# Reshaping a minibinder against a MarR family regulator

The target is a DNA-binding MarR family transcriptional regulator from Nonomuraea.

Target sequence: MAPDNNSPANVSSTYDSVDTHLARWRGKAPYDERVEAIITRMQLLVKHVRQAKEAALAEVGIQDFEFETLHRLVSRSSRQATPSELASELMISPAGMTGRIDTLEKAGLVRRVRSEEDRRRVDVELTDKGHELWAAAMAVRATAEAEMLRALAPEERETLDELLKRMLISVESRA

Starting binder, 66 residues: KRLSKEQLLRVFVRIYRMSQREARLSAKDGNKKEAETFKGAAAYFLSIAKSYAKRNGLDLEKVLAE

The predicted pose of the binder on its target:
Amino acid sequence: MAPDNNSPANVSSTYDSVDTHLARWRGKAPYDERVEAIITRMQLLVKHVRQAKEAALAEVGIQDFEFETLHRLVSRSSRQATPSELASELMISPAGMTGRIDTLEKAGLVRRVRSEEDRRRVDVELTDKGHELWAAAMAVRATAEAEMLRALAPEERETLDELLKRMLISVESRA
Amino acid sequence: KRLSKEQLLRVFVRIYRMSQREARLSAKDGNKKEAETFKGAAAYFLSIAKSYAKRNGLDLEKVLAE
């Protein structure tokens, strides 16, 4: 259950909703308060990052599956991929990918082209419009992310990055 | 929820303006690399707005005046 803090003075001070959450559960929950504070803040910040992505996609007028497909195409030097490659990377069925490609082509964000290597093969290619919309979504997201991090001095951002990296390396080494 | 051509041009101009603002804020915060990134984004999106307006017969000056 997320904390609820509706005081304007607390919004601009050193108090956040997690402080209220910890105070409410003190002596009632079996957890380490420092660990709970860190994990709950991470969860809330991830929620804000996700909401910023959703807002960026809405502003640009594209859906999540459209953005994710365009993103995969941009990552390639050729700006092309087969439907099979896209389905595999996006972890969806071949039939589902065909439907997504149809939607994207109808919107003018991708086009089907014949492979230079095998003329029987069809590749999906990013269009200029597709690239422009992907770039627009990325730019809106970058603005929101910059605003979020502006609460931290540049050296504090470096420290946070190092701490998060250390944690992620530990998590990934157990996989 | 497709955007019209006119709406999309407005999105490109808005991103141009947002990027200019973020470049100024980043510079004031002493974050030179971030400021240069947003300056590049502003230039890029102004270029896109110009090209898009030309390709689609849209009045960029009208949108910039808004």

Every structure and effect on binding here is a prediction model's plausible guess, not a measurement.

The site centers on a target helix whose nonpolar stretch, including L133, A136, A139 and V140, is flanked by charges: E132 at one end, E147 and R150 at the other. The target's E59, V60, G61 and E66 form a neighboring patch. The binder covers this surface with two helices and its N-terminal loop. Each mutant is built on, and compared with, the working design, the best so far.

## L3→K

What does lysine do in the binder's N-terminal loop?

Result: The modelled interaction gets stronger, and L3→K enters the working design. Both leucine and lysine rest against the target's V60 and G61, so the contacts don't explain the gain.

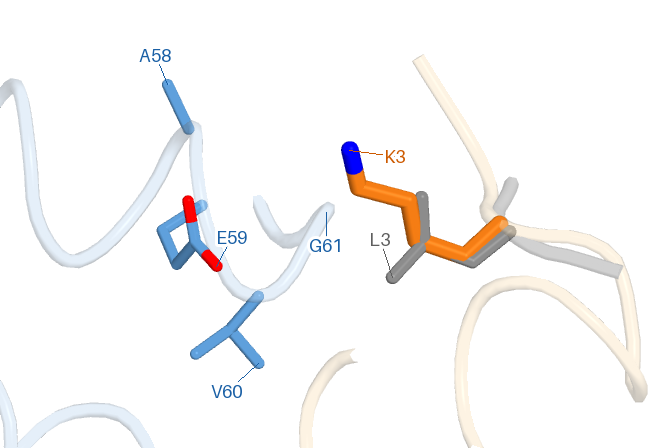
L3→K beside target E59, V60 and G61, with the old side chain gray, the new one orange and target residues blue. Here and below, any dashes link polar atoms that lie close in one sampled model; a bond that most other predictions lack is treated as absent in the text.

## F45→M

What if flexible methionine replaces an aromatic ring on the second helix?

Result: Predicted binding stays about the same, and the change is set aside. Methionine gives up the target's A135 but still covers A136 and A139, which suggests these alanines don't need a ring.

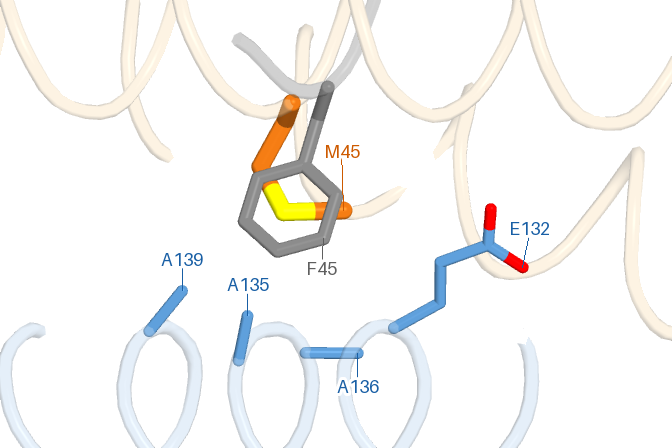
F45→M facing target A135, A136 and A139.

## R2→I and R21→K

How does the binder respond to replacing two arginines?

Result: The pair is computed to be highly unfavorable and is dropped. Binder R2 forms a salt bridge with target E66 and a hydrogen bond to the backbone of target G61, whereas isoleucine only grazes G61. Binder K21 stays positive but loses R21's bridge to target E147. Either loss could be responsible.

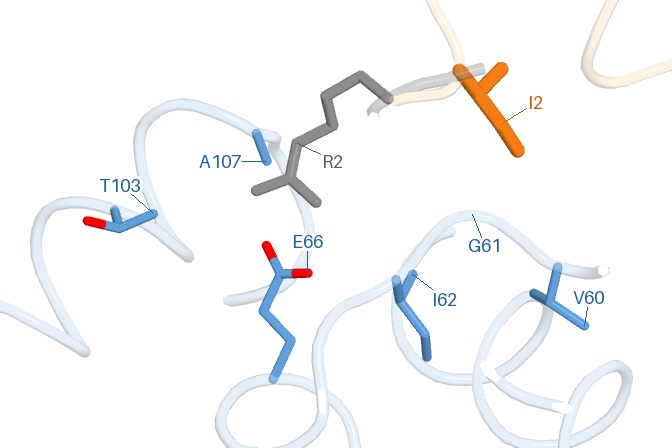
R2→I near target G61 and E66.

## R55→A

What comes of trimming a second-helix arginine to alanine?

Result: The modelled interaction holds steady, and the working design keeps R55. Its salt bridge to target E132 disappears, while binder S26 gains a hydrogen bond to target R150. The bridge may be dispensable, or its loss offset.

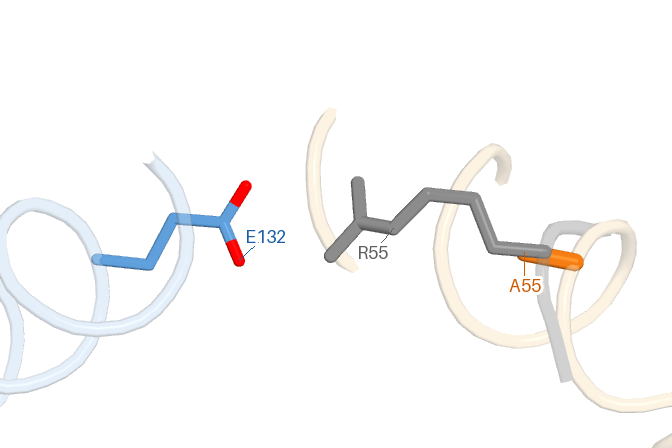
R55→A beside target E132.

## E22→Q, L25→K, F45→M and Y52→F

How do these four changes across both helices add up?

Result: Together they are computed to be favorable, and all four are kept. Binder Q22 sheds glutamate's close approach to the negative target E147, along with its salt bridge to target R150. Binder K25 adds a bridge to E147, though it lies against the positive R150.

On the second helix, F52 settles against target E132, which tyrosine only brushes, and M45 again covers target A136 and A139. Elsewhere, binder R2 loses its backbone hydrogen bond. Better charge matching around E147 is a plausible reason for the gain, but no single change can claim it.

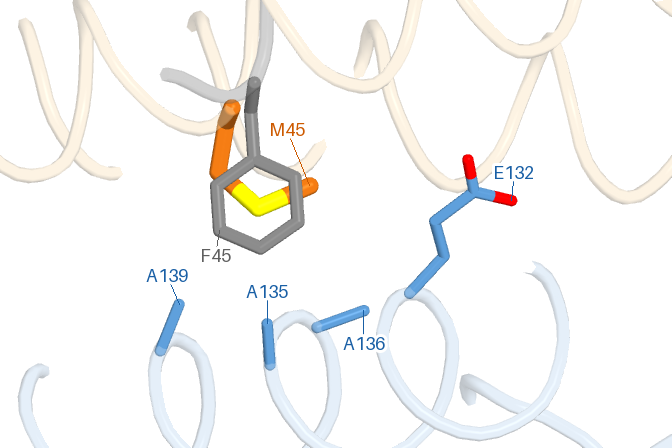
F45→M with target E132, A135, A136 and A139.

## R2→F and K25→W

What happens when aromatic rings replace two positive side chains?

Result: The modelled interaction gets much weaker, so neither stays. Binder F2 nestles among the target's I62, E66, T103, A107 and L109, and binder W25 still leans on target R150. But the salt bridges to target E66 and E147 are gone, and the added packing apparently cannot make up for them.

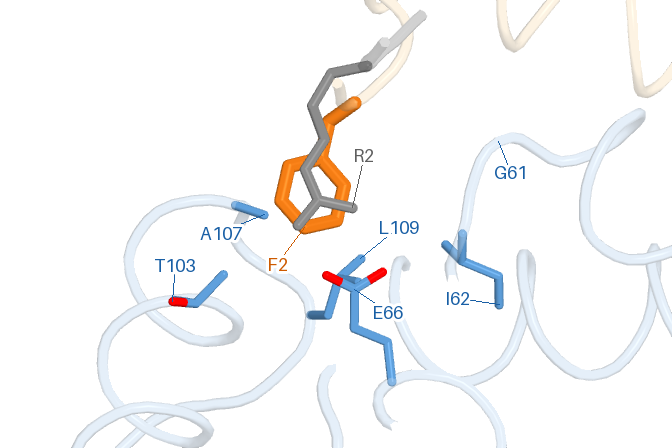
R2→F among target I62, E66, T103, A107 and L109.

## Y16→H

Does histidine differ from tyrosine at this first-helix position?

Result: The computed effect is about neutral, and Y16 remains. Neither side chain holds a lasting contact with the target, which probably explains the indifference.

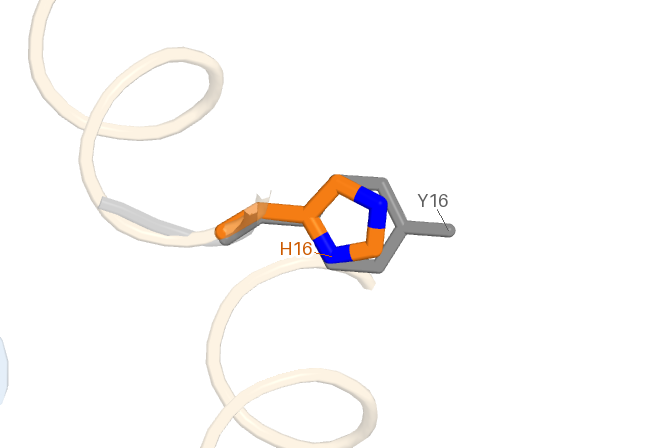
Y16→H, with no target residue near enough to draw.

## F38→M and R55→Q

How does the second helix fare with methionine and glutamine here?

Result: This mutant is computed to be strongly unfavorable and is discarded. Binder F38 spans the target's A142, T143 and A146, while methionine reaches only A142. Binder Q55 loses the bridge to target E132. Since removing that bridge with alanine makes little difference in an earlier design, the missing ring is the likelier cause.

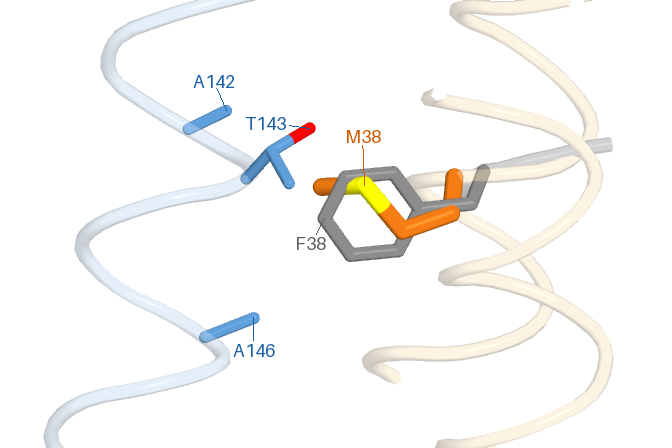
F38→M opposite target A142, T143 and A146.

## N31→D, F38→Q, I48→Y and R55→H

What follows from one loop change and three on the second helix?

Result: A far weaker modelled interaction leaves the working design as it is. Binder Q38 has no stable target contact, Y48 moves from target E132 to A135, and H55 forms no salt bridge. Binder D31, like asparagine, only skims the target. The whole binder also shifts, taking its I15 off target A136, so the cause is hard to assign.

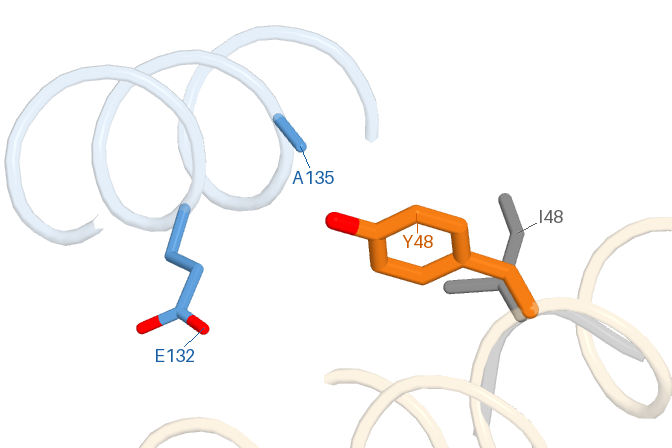
I48→Y near target E132 and A135, with the old binder overlaid on the mutant's pose.

## R2→V and D29→T

What if two charged residues become small, branched and neutral?

Result: The modelled interaction weakens sharply, and both changes are rejected. Valine loses the target's E66 and A107, and threonine cannot keep aspartate's salt bridge to target R150. Binder Q22 and E34 pick up polar contacts with R150, seemingly without making good the losses.

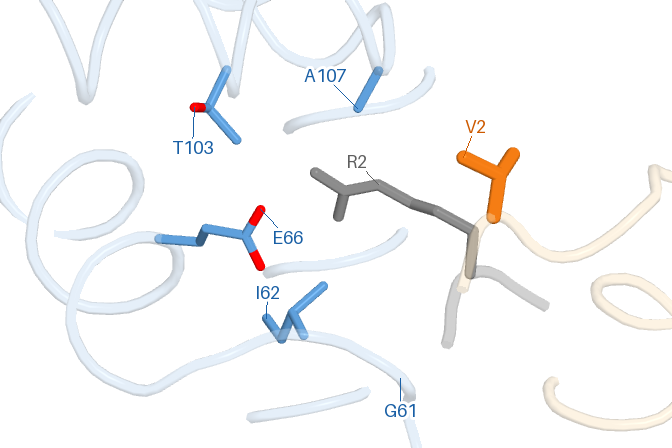
R2→V near target E66 and A107.

## I15→T, N31→D, F38→V and M45→Q

How does the interface take smaller or more polar side chains?

Result: The set is computed to be very unfavorable and is not kept. The mutant has no reliable predicted placement, so its contacts can't be read. In the working design, I15, F38 and M45 cover the target helix from A136 to A146, and thinning that nonpolar cover is a plausible cause.

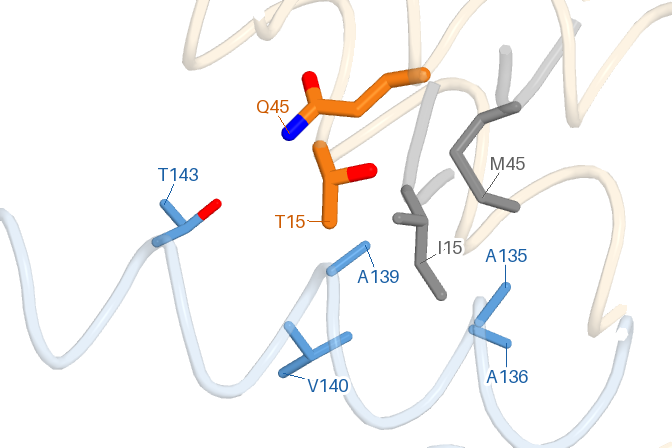
I15→T and M45→Q with target A136, A139 and V140.

## K3→E and I48→K

What does reversing one charge and adding another do?

Result: The modelled interaction becomes much weaker, and neither change carries forward. Binder K3 ordinarily lies against target V60 and G61, and binder I48 against target E132. A lysine near E132 might look attractive, but the mutant's position is too uncertain to show a bridge or explain the result.

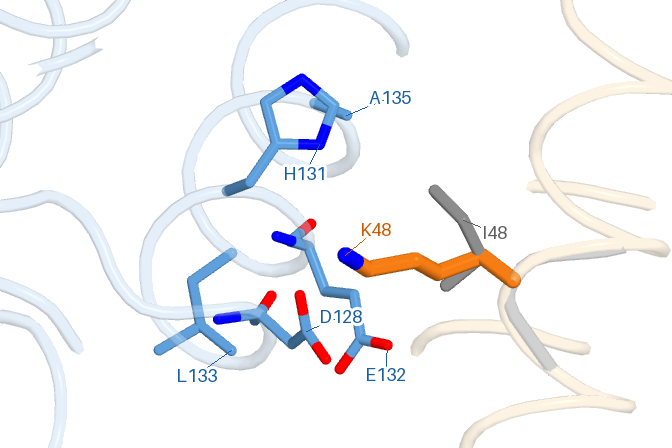
I48→K near target H131 and E132, with the mutant overlaid on the working design's pose.

## E34→M

How does methionine compare with glutamate early in the second helix?

Result: The change is computed to be unfavorable, so E34 stays. A salt bridge to target R157 is traded for nonpolar contact with target A146, and binder Q22 gains a hydrogen bond to target E147. As a lone change, it suggests the charge pair is worth more here.

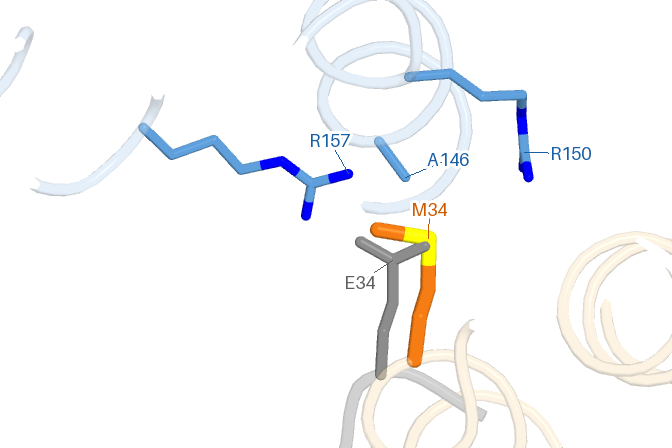
E34→M beside target A146, R150 and R157.

## K5→N and L46→M

What is the effect of one change on each helix?

Result: The modelled interaction strengthens, and both join the working design. The contacts offer no clear reason. Neither original residue holds on to the target, N5 merely brushes target K129, and M46 stays out of steady contact. Binder M45 even loses target A139.

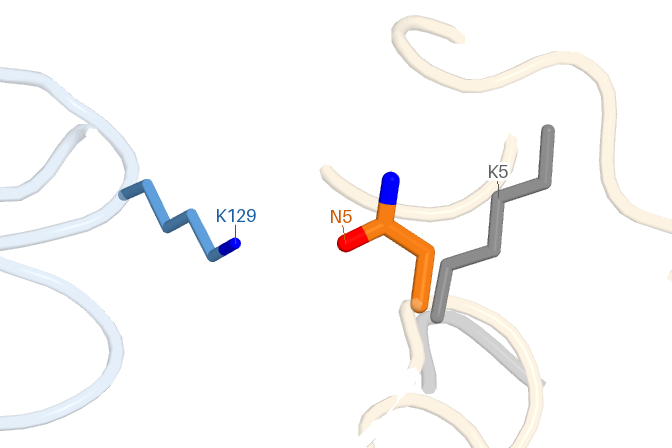
K5→N beside target K129.

## R2→E, K3→M, L8→W and M18→Q

What happens when the N-terminal loop and first helix change together?

Result: The combination is computed to be highly unfavorable and is left behind. Binder E2 loses the bridge to target E66, M3 lets go of target V60 and G61, and Q18 keeps target T143 but not V140. Binder R14 also exchanges its bridge to target E59 for a backbone hydrogen bond. The larger W8 adds target V60 and K129, apparently too little to compensate.

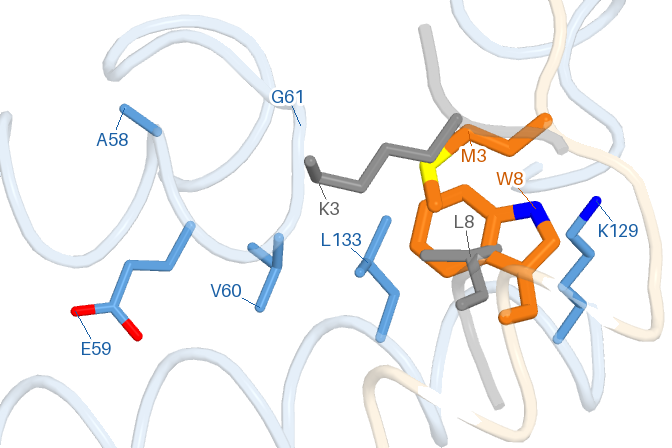
L8→W and K3→M with target V60, G61, K129 and L133.

## V11→Y, R14→F, I15→P and D29→G

How does the first helix respond to two aromatics, a proline and a glycine?

Result: The modelled interaction gets far weaker, and none is retained. No trustworthy pose emerges. The changes remove the side chains that bridge to target E59 and R150, and proline and glycine both tend to destabilize helices, so the binder's fold may suffer too.

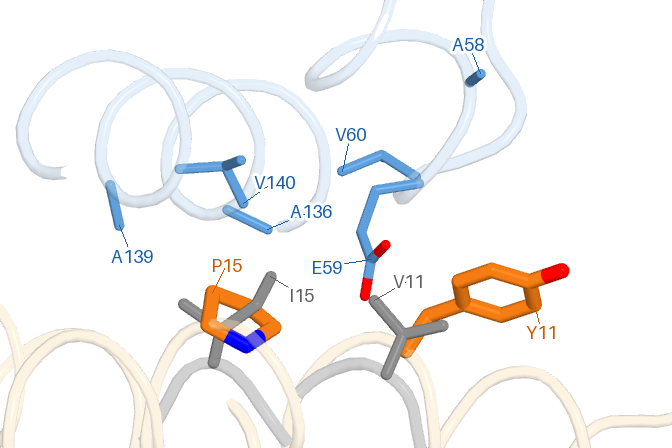
V11→Y and I15→P near target E59, A136 and V140, with the mutant overlaid on the working design's pose.

## K3→F

What does an aromatic ring do at position 3?

Result: Predicted binding is essentially unchanged, and K3 stays. Phenylalanine meets the same target V60 and G61, suggesting that a positive charge isn't required here.

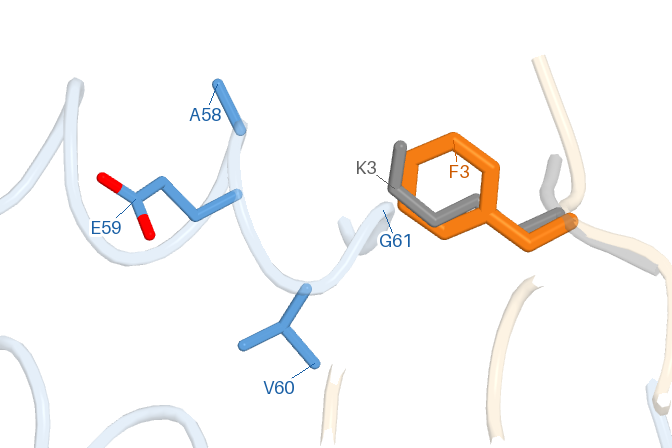
K3→F beside target V60 and G61.

## What this target wants from a binder

The best design overall carries L3→K, K5→N, E22→Q, L25→K, F45→M, L46→M and Y52→F. Its modelled interaction is much stronger than the starting binder's, and its interface is predicted with confidence.

Final sequence: KRKSNEQLLRVFVRIYRMSQRQARKSAKDGNKKEAETFKGAAAYMMSIAKSFAKRNGLDLEKVLAE

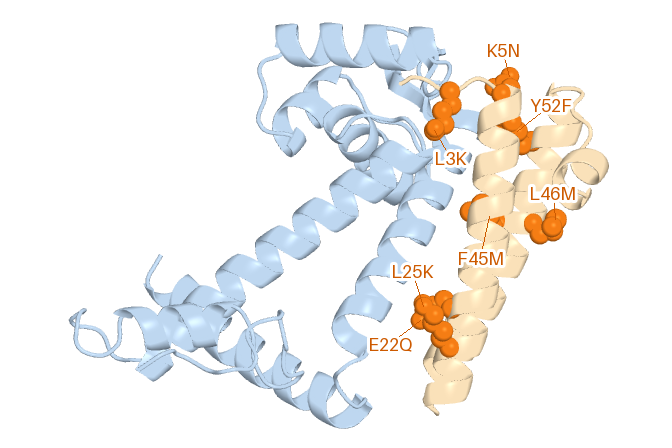
The final complex, with the target pale blue, the binder pale orange and side chains that differ from the start as orange spheres.

The predictions favor a nonpolar center, with binder L8, F12, I15, M18, F38 and M45 covering the target helix from L133 to A146. Position 45 accepts methionine or phenylalanine. Position 38 appears to want its ring, although it is never changed alone.

Around that center, they favor complementary charges: binder R2 with target E66, R14 with target E59, K25 with target E147, D29 with target R150, and E34 with target R157. Of these, only E34 is tested alone, though every mutant lacking R2 fares far worse. Binder positions 16 and 55 look more forgiving, and position 3 takes lysine or phenylalanine.

The predictions argue against trading those five salt bridges for nonpolar bulk, making the center smaller or more polar, and putting helix breakers into the first helix.